Mutating a minibinder against a grass GDSL esterase/lipase

The target was a GDSL esterase/lipase from Poaceae.

Target sequence: MLLSVQAAIAYIPTVVRELREQLRRLRDETGMRRVVVTNLHPMGCTPTFTRLLNYTGCDPLANAGAAQHNAALRSVLSALDPNNRTFLLLDVHTPFAAFLLDDSNGDSDKKRFKSTLRPCCESFRPDGYCGEEDENGTRQYTLCDDAGRYFYWDDVHPTQAAWAAVARTFRAAVKSFLSV

Starting binder: NWKITKEEYKPVKTKNGPTFAAVVTLKNKKGKKKVRLYTILGIYEIDPKDVDKVEKFNLEDLKKV

Predicted starting complex, target first:
Amino acid sequence: MLLSVQAAIAYIPTVVRELREQLRRLRDETGMRRVVVTNLHPMGCTPTFTRLLNYTGCDPLANAGAAQHNAALRSVLSALDPNNRTFLLLDVHTPFAAFLLDDSNGDSDKKRFKSTLRPCCESFRPDGYCGEEDENGTRQYTLCDDAGRYFYWDDVHPTQAAWAAVARTFRAAVKSFLSV
Amino acid sequence: NWKITKEEYKPVKTKNGPTFAAVVTLKNKKGKKKVRLYTILGIYEIDPKDVDKVEKFNLEDLKKV
């Protein structure tokens, strides 16, 4: 499959329209009363993209796509749930961006990570995975020495430490919403 | 070398309707600044003083990088 970032961005309106319909169905057809809907983190900062830049920075076009998706999602939820009774829009983008794009020094949480862009596990092949072995049992990936000091585990997944740090920013909002 | 010092996301007008741009501010070691708009239609450059006007521009009128 040949999918460029440009083609993915062009497809966002279709994705958001389908998401709107599925959220409507959750509210109207299944009777779900409280649903947490996450937005997109800055996708251009995942190692999938930053590897192409030798981990020196994020891909601005992919980040623009995430922002477009998030703006469209906000509009959908404002129209679908104007009183904010059924859906909580959980902003994961802002706390991710604070670790990945904010260059301010002095944030103690930011100092926790030895690396925010380079992942702990680096597959040799772009389509490989952590744990892959070749036909001779030889590992097709490398591992860092301490995953707790890395923001990303592999090409796309944050580490448990990264999620713990990010979750501090929204745990109370989720608890409040679900307990009302 | 130019380093990204700021990145924000705004719609910009095109002949086919608005599209989102990453509005990226770059600074070199001498303190000079430039601003680039990363879009699905390409990369464009604007004067740093015009960052607040991005939503009013037509992308086709801007300098393509």
């Amino acid at each position: 499959m040949l999918l460029s970032v440009q083609a993915a961005i062009a497809y966002i309106p279709t994705v958001v329209r389908e998401l709107r319909e599925q959220l409507r169905r959750l509210r109207d057809e299944t009777g779900m009363r409280r649903v947490v809907v996450t937005n997109l983190h800055p996708m251009g900062c995942t190692p999938t993209f930053t590897r192409l830049l030798n981990y020196t920075g994020c891909d601005p076009l992919a980040n623009a796509g995430a922002a477009q998706h998030n703006a469209a999602l906000r509009s959908v939820l404002s129209a679908l749930d104007p009183n904010n009774r059924t859906f909580l829009l959980l902003d994961v983008h802002t706390p991710f961006a604070a670790f990945l794009l904010d260059d301010s020094n002095g944030d103690s949480d930011k100092k926790r990570f030895k690396s925010t862009l380079r992942p702990c596990c680096e597959s040799f092949r772009p389509d490989g995975y952590c744990g892959e072995e070749d036909e001779n049992g030889t590992r097709q990936y490398t591992l860092c020495d301490d995953a707790g000091r890395y923001f990303y585990w592999d090409d796309v997944h944050p580490t448990q430490a990264a999620w713990a740090a990010v979750a501090r920013t929204f745990r109370a909002a989720v608890k409040s919403f679900l307990s009302v | 070398n130019w380093k990204i010092t700021k990145e924000e996301y705004k719609p910009v007008k095109t002949k086919n309707g608005p599209t989102f741009a990453a509005v990226v501010t770059l600074k070199n070691k001498k303190g000079k600044k430039k601003v680039r708009l990363y879009t699905i239609l390409g990369i464009y450059e604007i004067d740093p003083k015009d960052v607040d006007k991005v939503e009013k521009f037509n992308l086709e009128d801007l300098k393509k990088v």

All structures and binding outcomes here were predicted by computation, and none was measured in an assay.

The first candidate was Y9Q, in the binder's first strand, where Tyr9 lay against the target's helical residues Asn63, Ala64 and Ala67. For this variant, the predicted strength of binding shrank sharply, and no reliable bound arrangement emerged. In this design, a slender glutamine probably could not make up for the ring's broad contact.

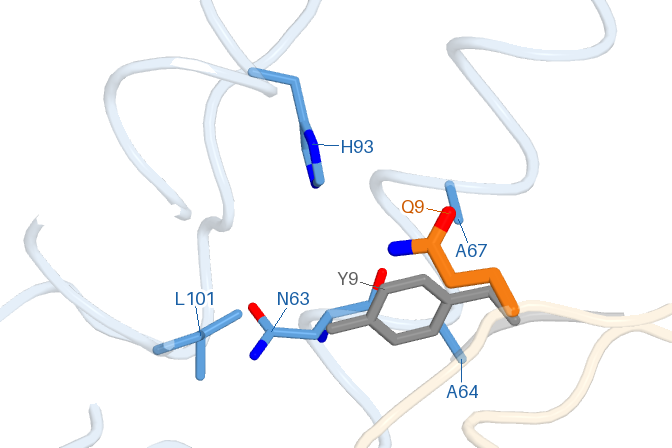
Y9Q overlaid on the earlier pose near Asn63, Ala64 and Ala67, with the old side chain gray, the new one orange and target residues blue. Throughout, dashed lines are the polar contacts of just the one model drawn; the text goes by what most predictions agree on, which may be fewer bonds.

E7I, on the same strand, replaced a glutamate that hydrogen-bonded to the target's Asn63. It greatly weakened predicted affinity and left the binder's placement uncertain. An isoleucine side chain cannot accept a hydrogen bond, which was the likely problem.

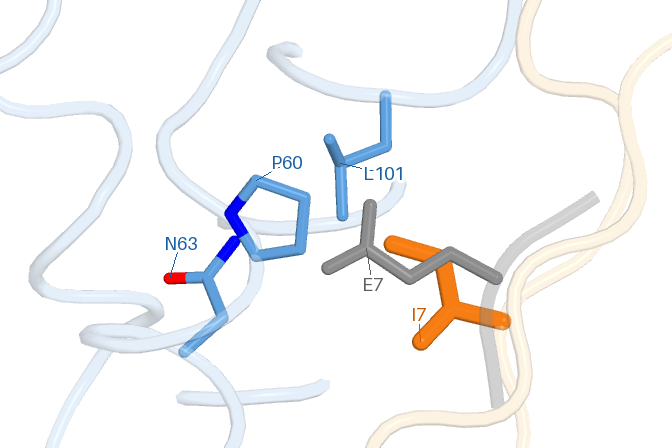
E7I beside the target's Pro60, Asn63 and Leu101.

F20S changed the second strand, where Phe20 covered the target's Ala67, Gln68 and Ala71. The consequence was much weaker modelled binding, with no dependable structure for the complex. Alanines leave a helix face open to a large nonpolar group, and serine was presumably too small and polar to cover it.

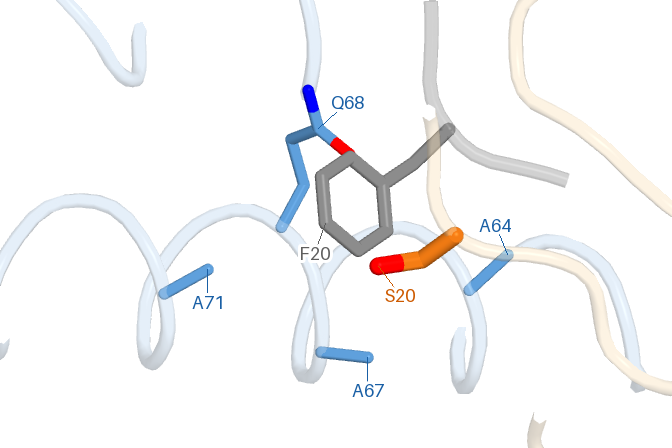
F20S beside the target's Ala67, Gln68 and Ala71.

In the third strand, T39W replaced a threonine that only grazed the target's Leu61. Judged against the best design so far, still the starting one, its predicted hold was looser. The model could not place it convincingly, perhaps because there was no room for an indole ring.

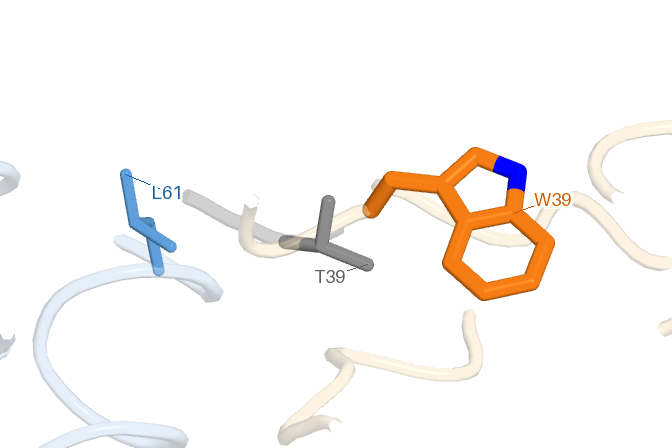
T39W overlaid on the earlier pose near the target's Leu61.

Next door, Y38H altered a tyrosine that rested on the target's Pro60. The computed strength of binding grew, and the mutation was carried forward. His38 rested on the same proline, so the contacts did not explain the gain. The smaller ring may simply have fitted more comfortably while still offering proline a flat face.

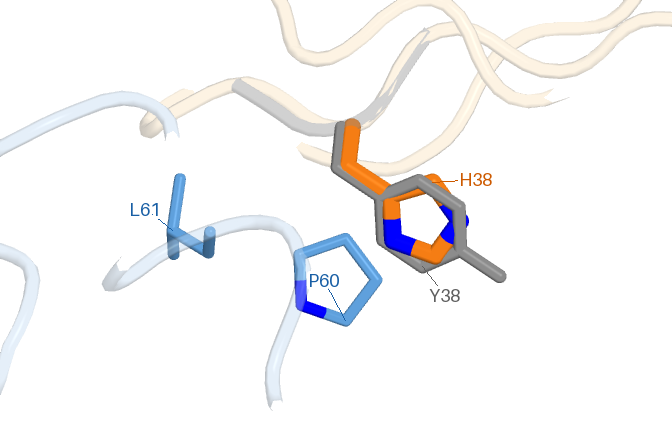
Y38H beside the target's Pro60 and Leu61.

E7K reversed the charge of Glu7, which now touched the target's Pro60 as well as bonding to Asn63. Predicted affinity fell steeply, and no trustworthy pose was found. Lysine can donate hydrogen bonds but cannot accept them, so this again suggested that Asn63 needed an acceptor here.

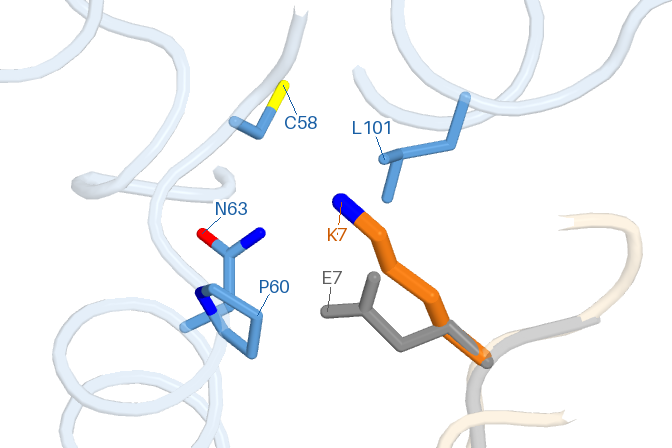
E7K overlaid on the earlier pose near the target's Pro60, Asn63 and Leu101.

F20L exchanged the ring of Phe20, then lying on the target's Ala67 and Gln68, for a branched aliphatic group. The result was greatly weakened binding in the model, without a well-defined complex. Hydrophobicity alone was apparently not enough, and the ring's breadth and flatness probably mattered.

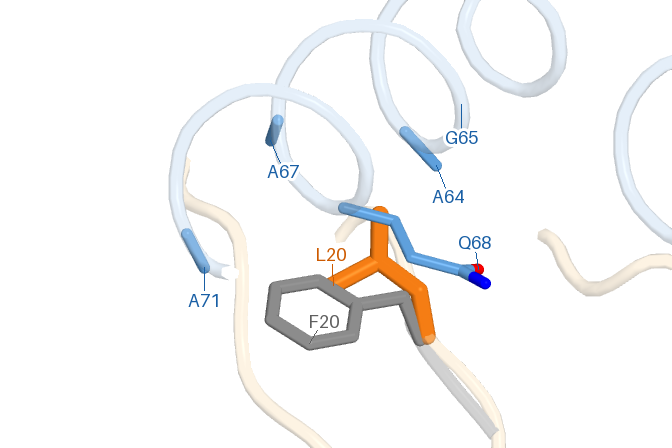
F20L overlaid on the earlier pose near the target's Ala64, Ala67 and Gln68.

A21F enlarged a second-strand alanine that just brushed the target's Ala64. Compared with the best design so far, its predicted grip was far looser and its position unresolved. A phenyl ring may have crowded the interface or disturbed the binder's own packing.

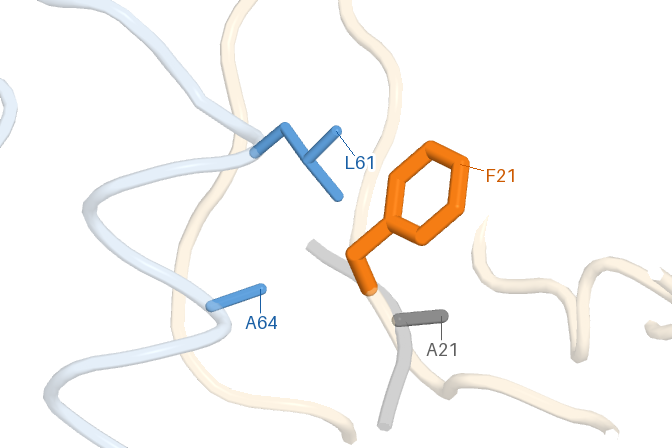
A21F overlaid on the earlier pose near the target's Leu61 and Ala64.

Y9F removed only the hydroxyl from Tyr9, which still lay along the target's Asn63, Ala64 and Ala67. Predicted binding strength dropped sharply, and the binder found no convincing seat. Tyr9 had shown no hydrogen bond to the target, so its contacts did not account for this, though a polar tip may have been useful.

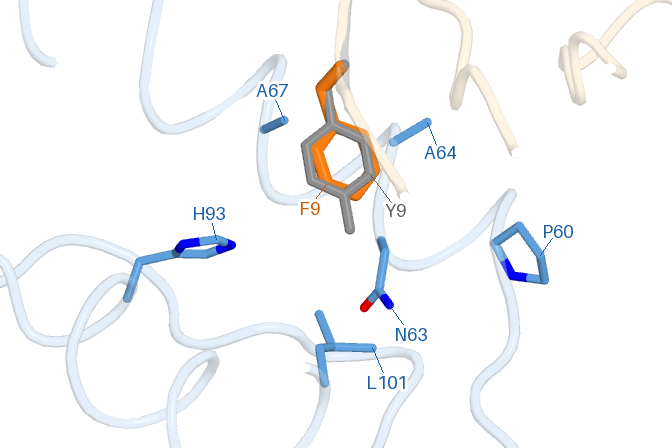
Y9F overlaid on the earlier pose near the target's Asn63, Ala64, Ala67 and His93.

T5I changed a first-strand threonine that had no lasting contact with the target. It improved predicted affinity and was kept alongside Y38H. Ile5 made no lasting contact either, so any benefit was probably indirect. Isoleucine suits a strand and may have steadied this one.

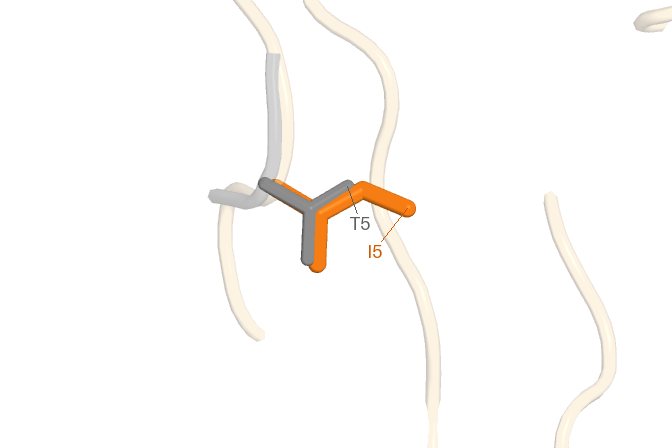
T5I, with no target residue close enough to be drawn.

I4Q replaced the neighbouring isoleucine, which likewise had no persistent target contact. The consequence was greatly strengthened binding in the prediction, and this became the best design so far. Gln4 itself only skimmed the target's Leu101, but the binder's Lys3 gained a salt bridge to Asp103 in a target loop, and Glu7 now packed against Leu101. The polar residue seemed to let the beginning of the strand settle against the target, so that its neighbours supplied the new contacts.

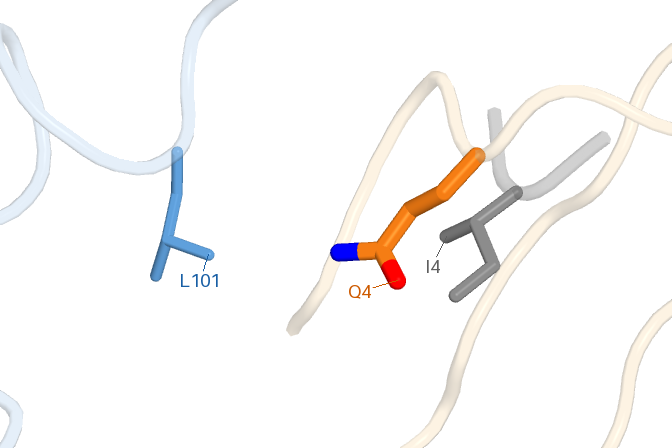
I4Q beside the target's Leu101.

E7I was then tried in this new background, where Glu7 touched the target's Pro60 and Leu101 and hydrogen-bonded to Asn63. Against the best design so far, its modelled hold was much looser, again with no credible pose. Even with nonpolar neighbours available, isoleucine apparently could not replace the carboxylate.

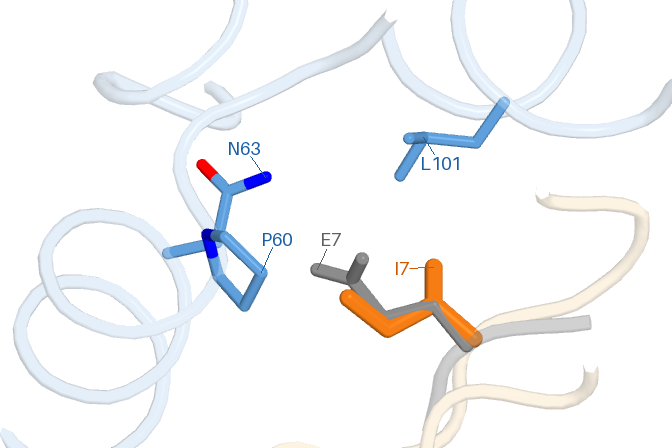
E7I beside the target's Pro60, Asn63 and Leu101.

Y9Q also returned, with Tyr9 still packed against the target's Asn63, Ala64 and Ala67. This time the predicted strength of binding stayed about the same, and the mutation was not kept. Gln9 lost Ala64 but retained the other two contacts and hydrogen-bonded to the target's His93. Elsewhere, the binder's Ile5 formed a backbone-to-backbone hydrogen bond with Asp103, Glu7 packed against Asn63, and Phe20 reached Ala64. These additions plausibly offset the missing ring. A mutation that the starting design could not tolerate had become neutral, perhaps because the strand was now better anchored.

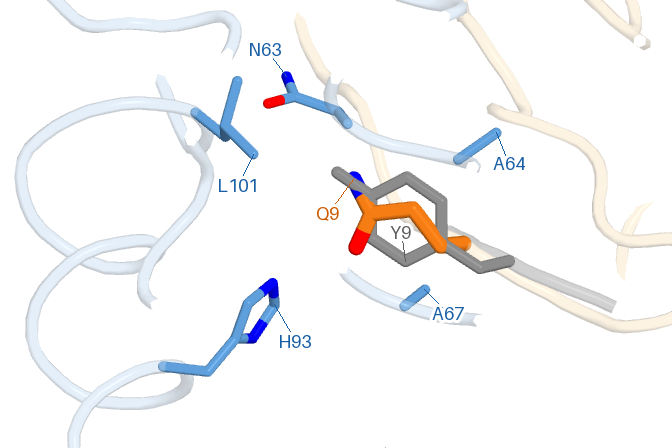
Y9Q beside the target's Asn63, Ala64, Ala67 and His93.

A22V added two methyl groups to a second-strand alanine that sat against the target's Pro60. It severely weakened predicted affinity, and no reliable complex was obtained. The fit was probably so close that a branched side chain pushed the sheet away.

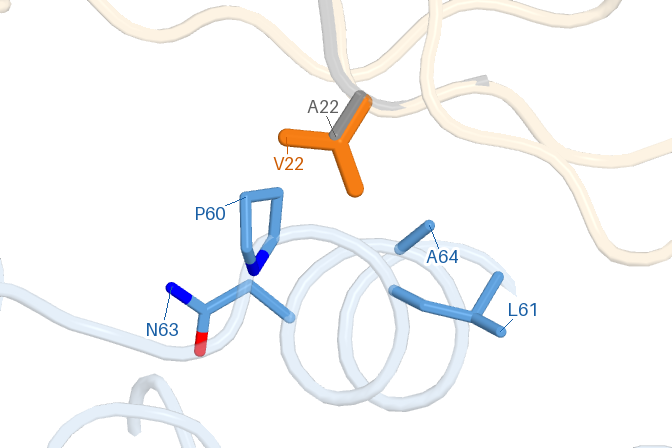
A22V overlaid on the earlier pose near the target's Pro60, Leu61, Asn63 and Ala64.

K29E reversed a charge in a binder loop, at a lysine with no regular target contact. Modelled binding was essentially preserved, and the best design so far stood. Glu29 also stayed clear of the target, which likely explained why the charge mattered so little.

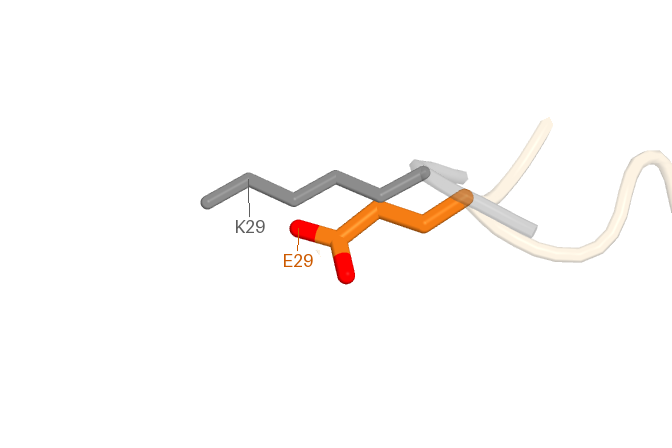
K29E, with no target residue close enough to be drawn.

H38V replaced the histidine resting on the target's Pro60. Relative to the best design so far, its predicted hold was looser. Val38 touched both Pro60 and Leu61, but the binder's Val24 lost its contact with Pro60. A compact ring at position 38 seemed to support the packing around the proline better than a branched group.

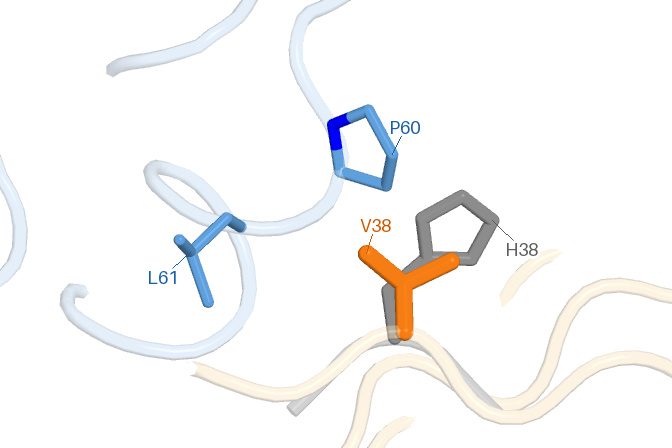
H38V beside the target's Pro60 and Leu61.

F20V shortened Phe20, which spanned the target's Ala67, Gln68 and Ala71. The computed strength of binding shrank. Val20 kept Gln68 and picked up Ala64, but gave up Ala67 and Ala71. The binder's Ile40 gained contact with Leu61 while Glu7 lost Leu101, suggesting that the binder shifted to accommodate the smaller residue. As with serine and leucine, the ring's coverage was apparently missed.

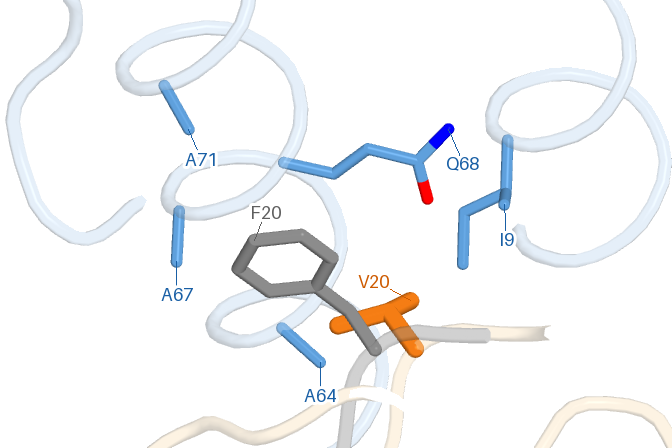
F20V beside the target's Ala64, Ala67, Gln68 and Ala71.

The best design overall carried I4Q/T5I/Y38H. It was predicted to bind far better than the starting design, with a confidently modelled interface.

Final binder: NWKQIKEEYKPVKTKNGPTFAAVVTLKNKKGKKKVRLHTILGIYEIDPKDVDKVEKFNLEDLKKV

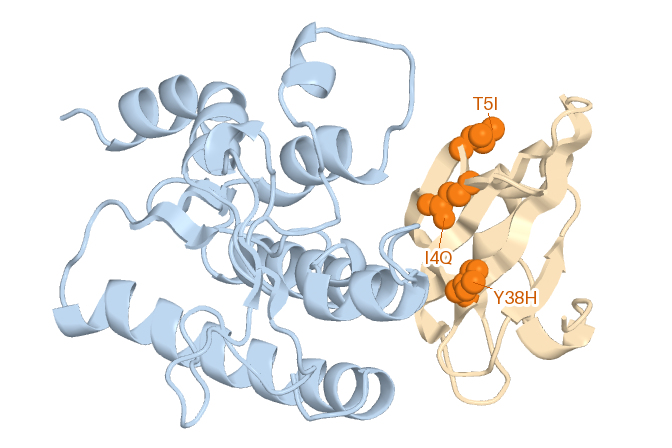
The whole final complex, with the target pale blue, the binder pale orange and the side chains that differ from the start as orange spheres.

For this target, the predictions favored a binder sheet laid across the helical surface from Pro60 to Ala71. On the binder, they favored glutamate at position 7 to hydrogen-bond with Asn63, and phenylalanine at 20 to cover Ala67, Gln68 and Ala71. Position 9 suited tyrosine, with glutamine an equal only in the improved background. The target's Pro60 was best surrounded by a small alanine at 22, valine at 24 and histidine at 38. At the edges, the binder's Lys3 paired with Asp103, while Ile40 packed against Gln6 and Ile9 and made a backbone hydrogen bond to Gln6, although neither position was varied. Glutamine at 4 and isoleucine at 5 were favored despite making little or no direct contact. The predictions argued against isoleucine or lysine at 7, phenylalanine at 9, smaller nonaromatic residues at 20, valine at 38, and added bulk at 21, 22 or 39.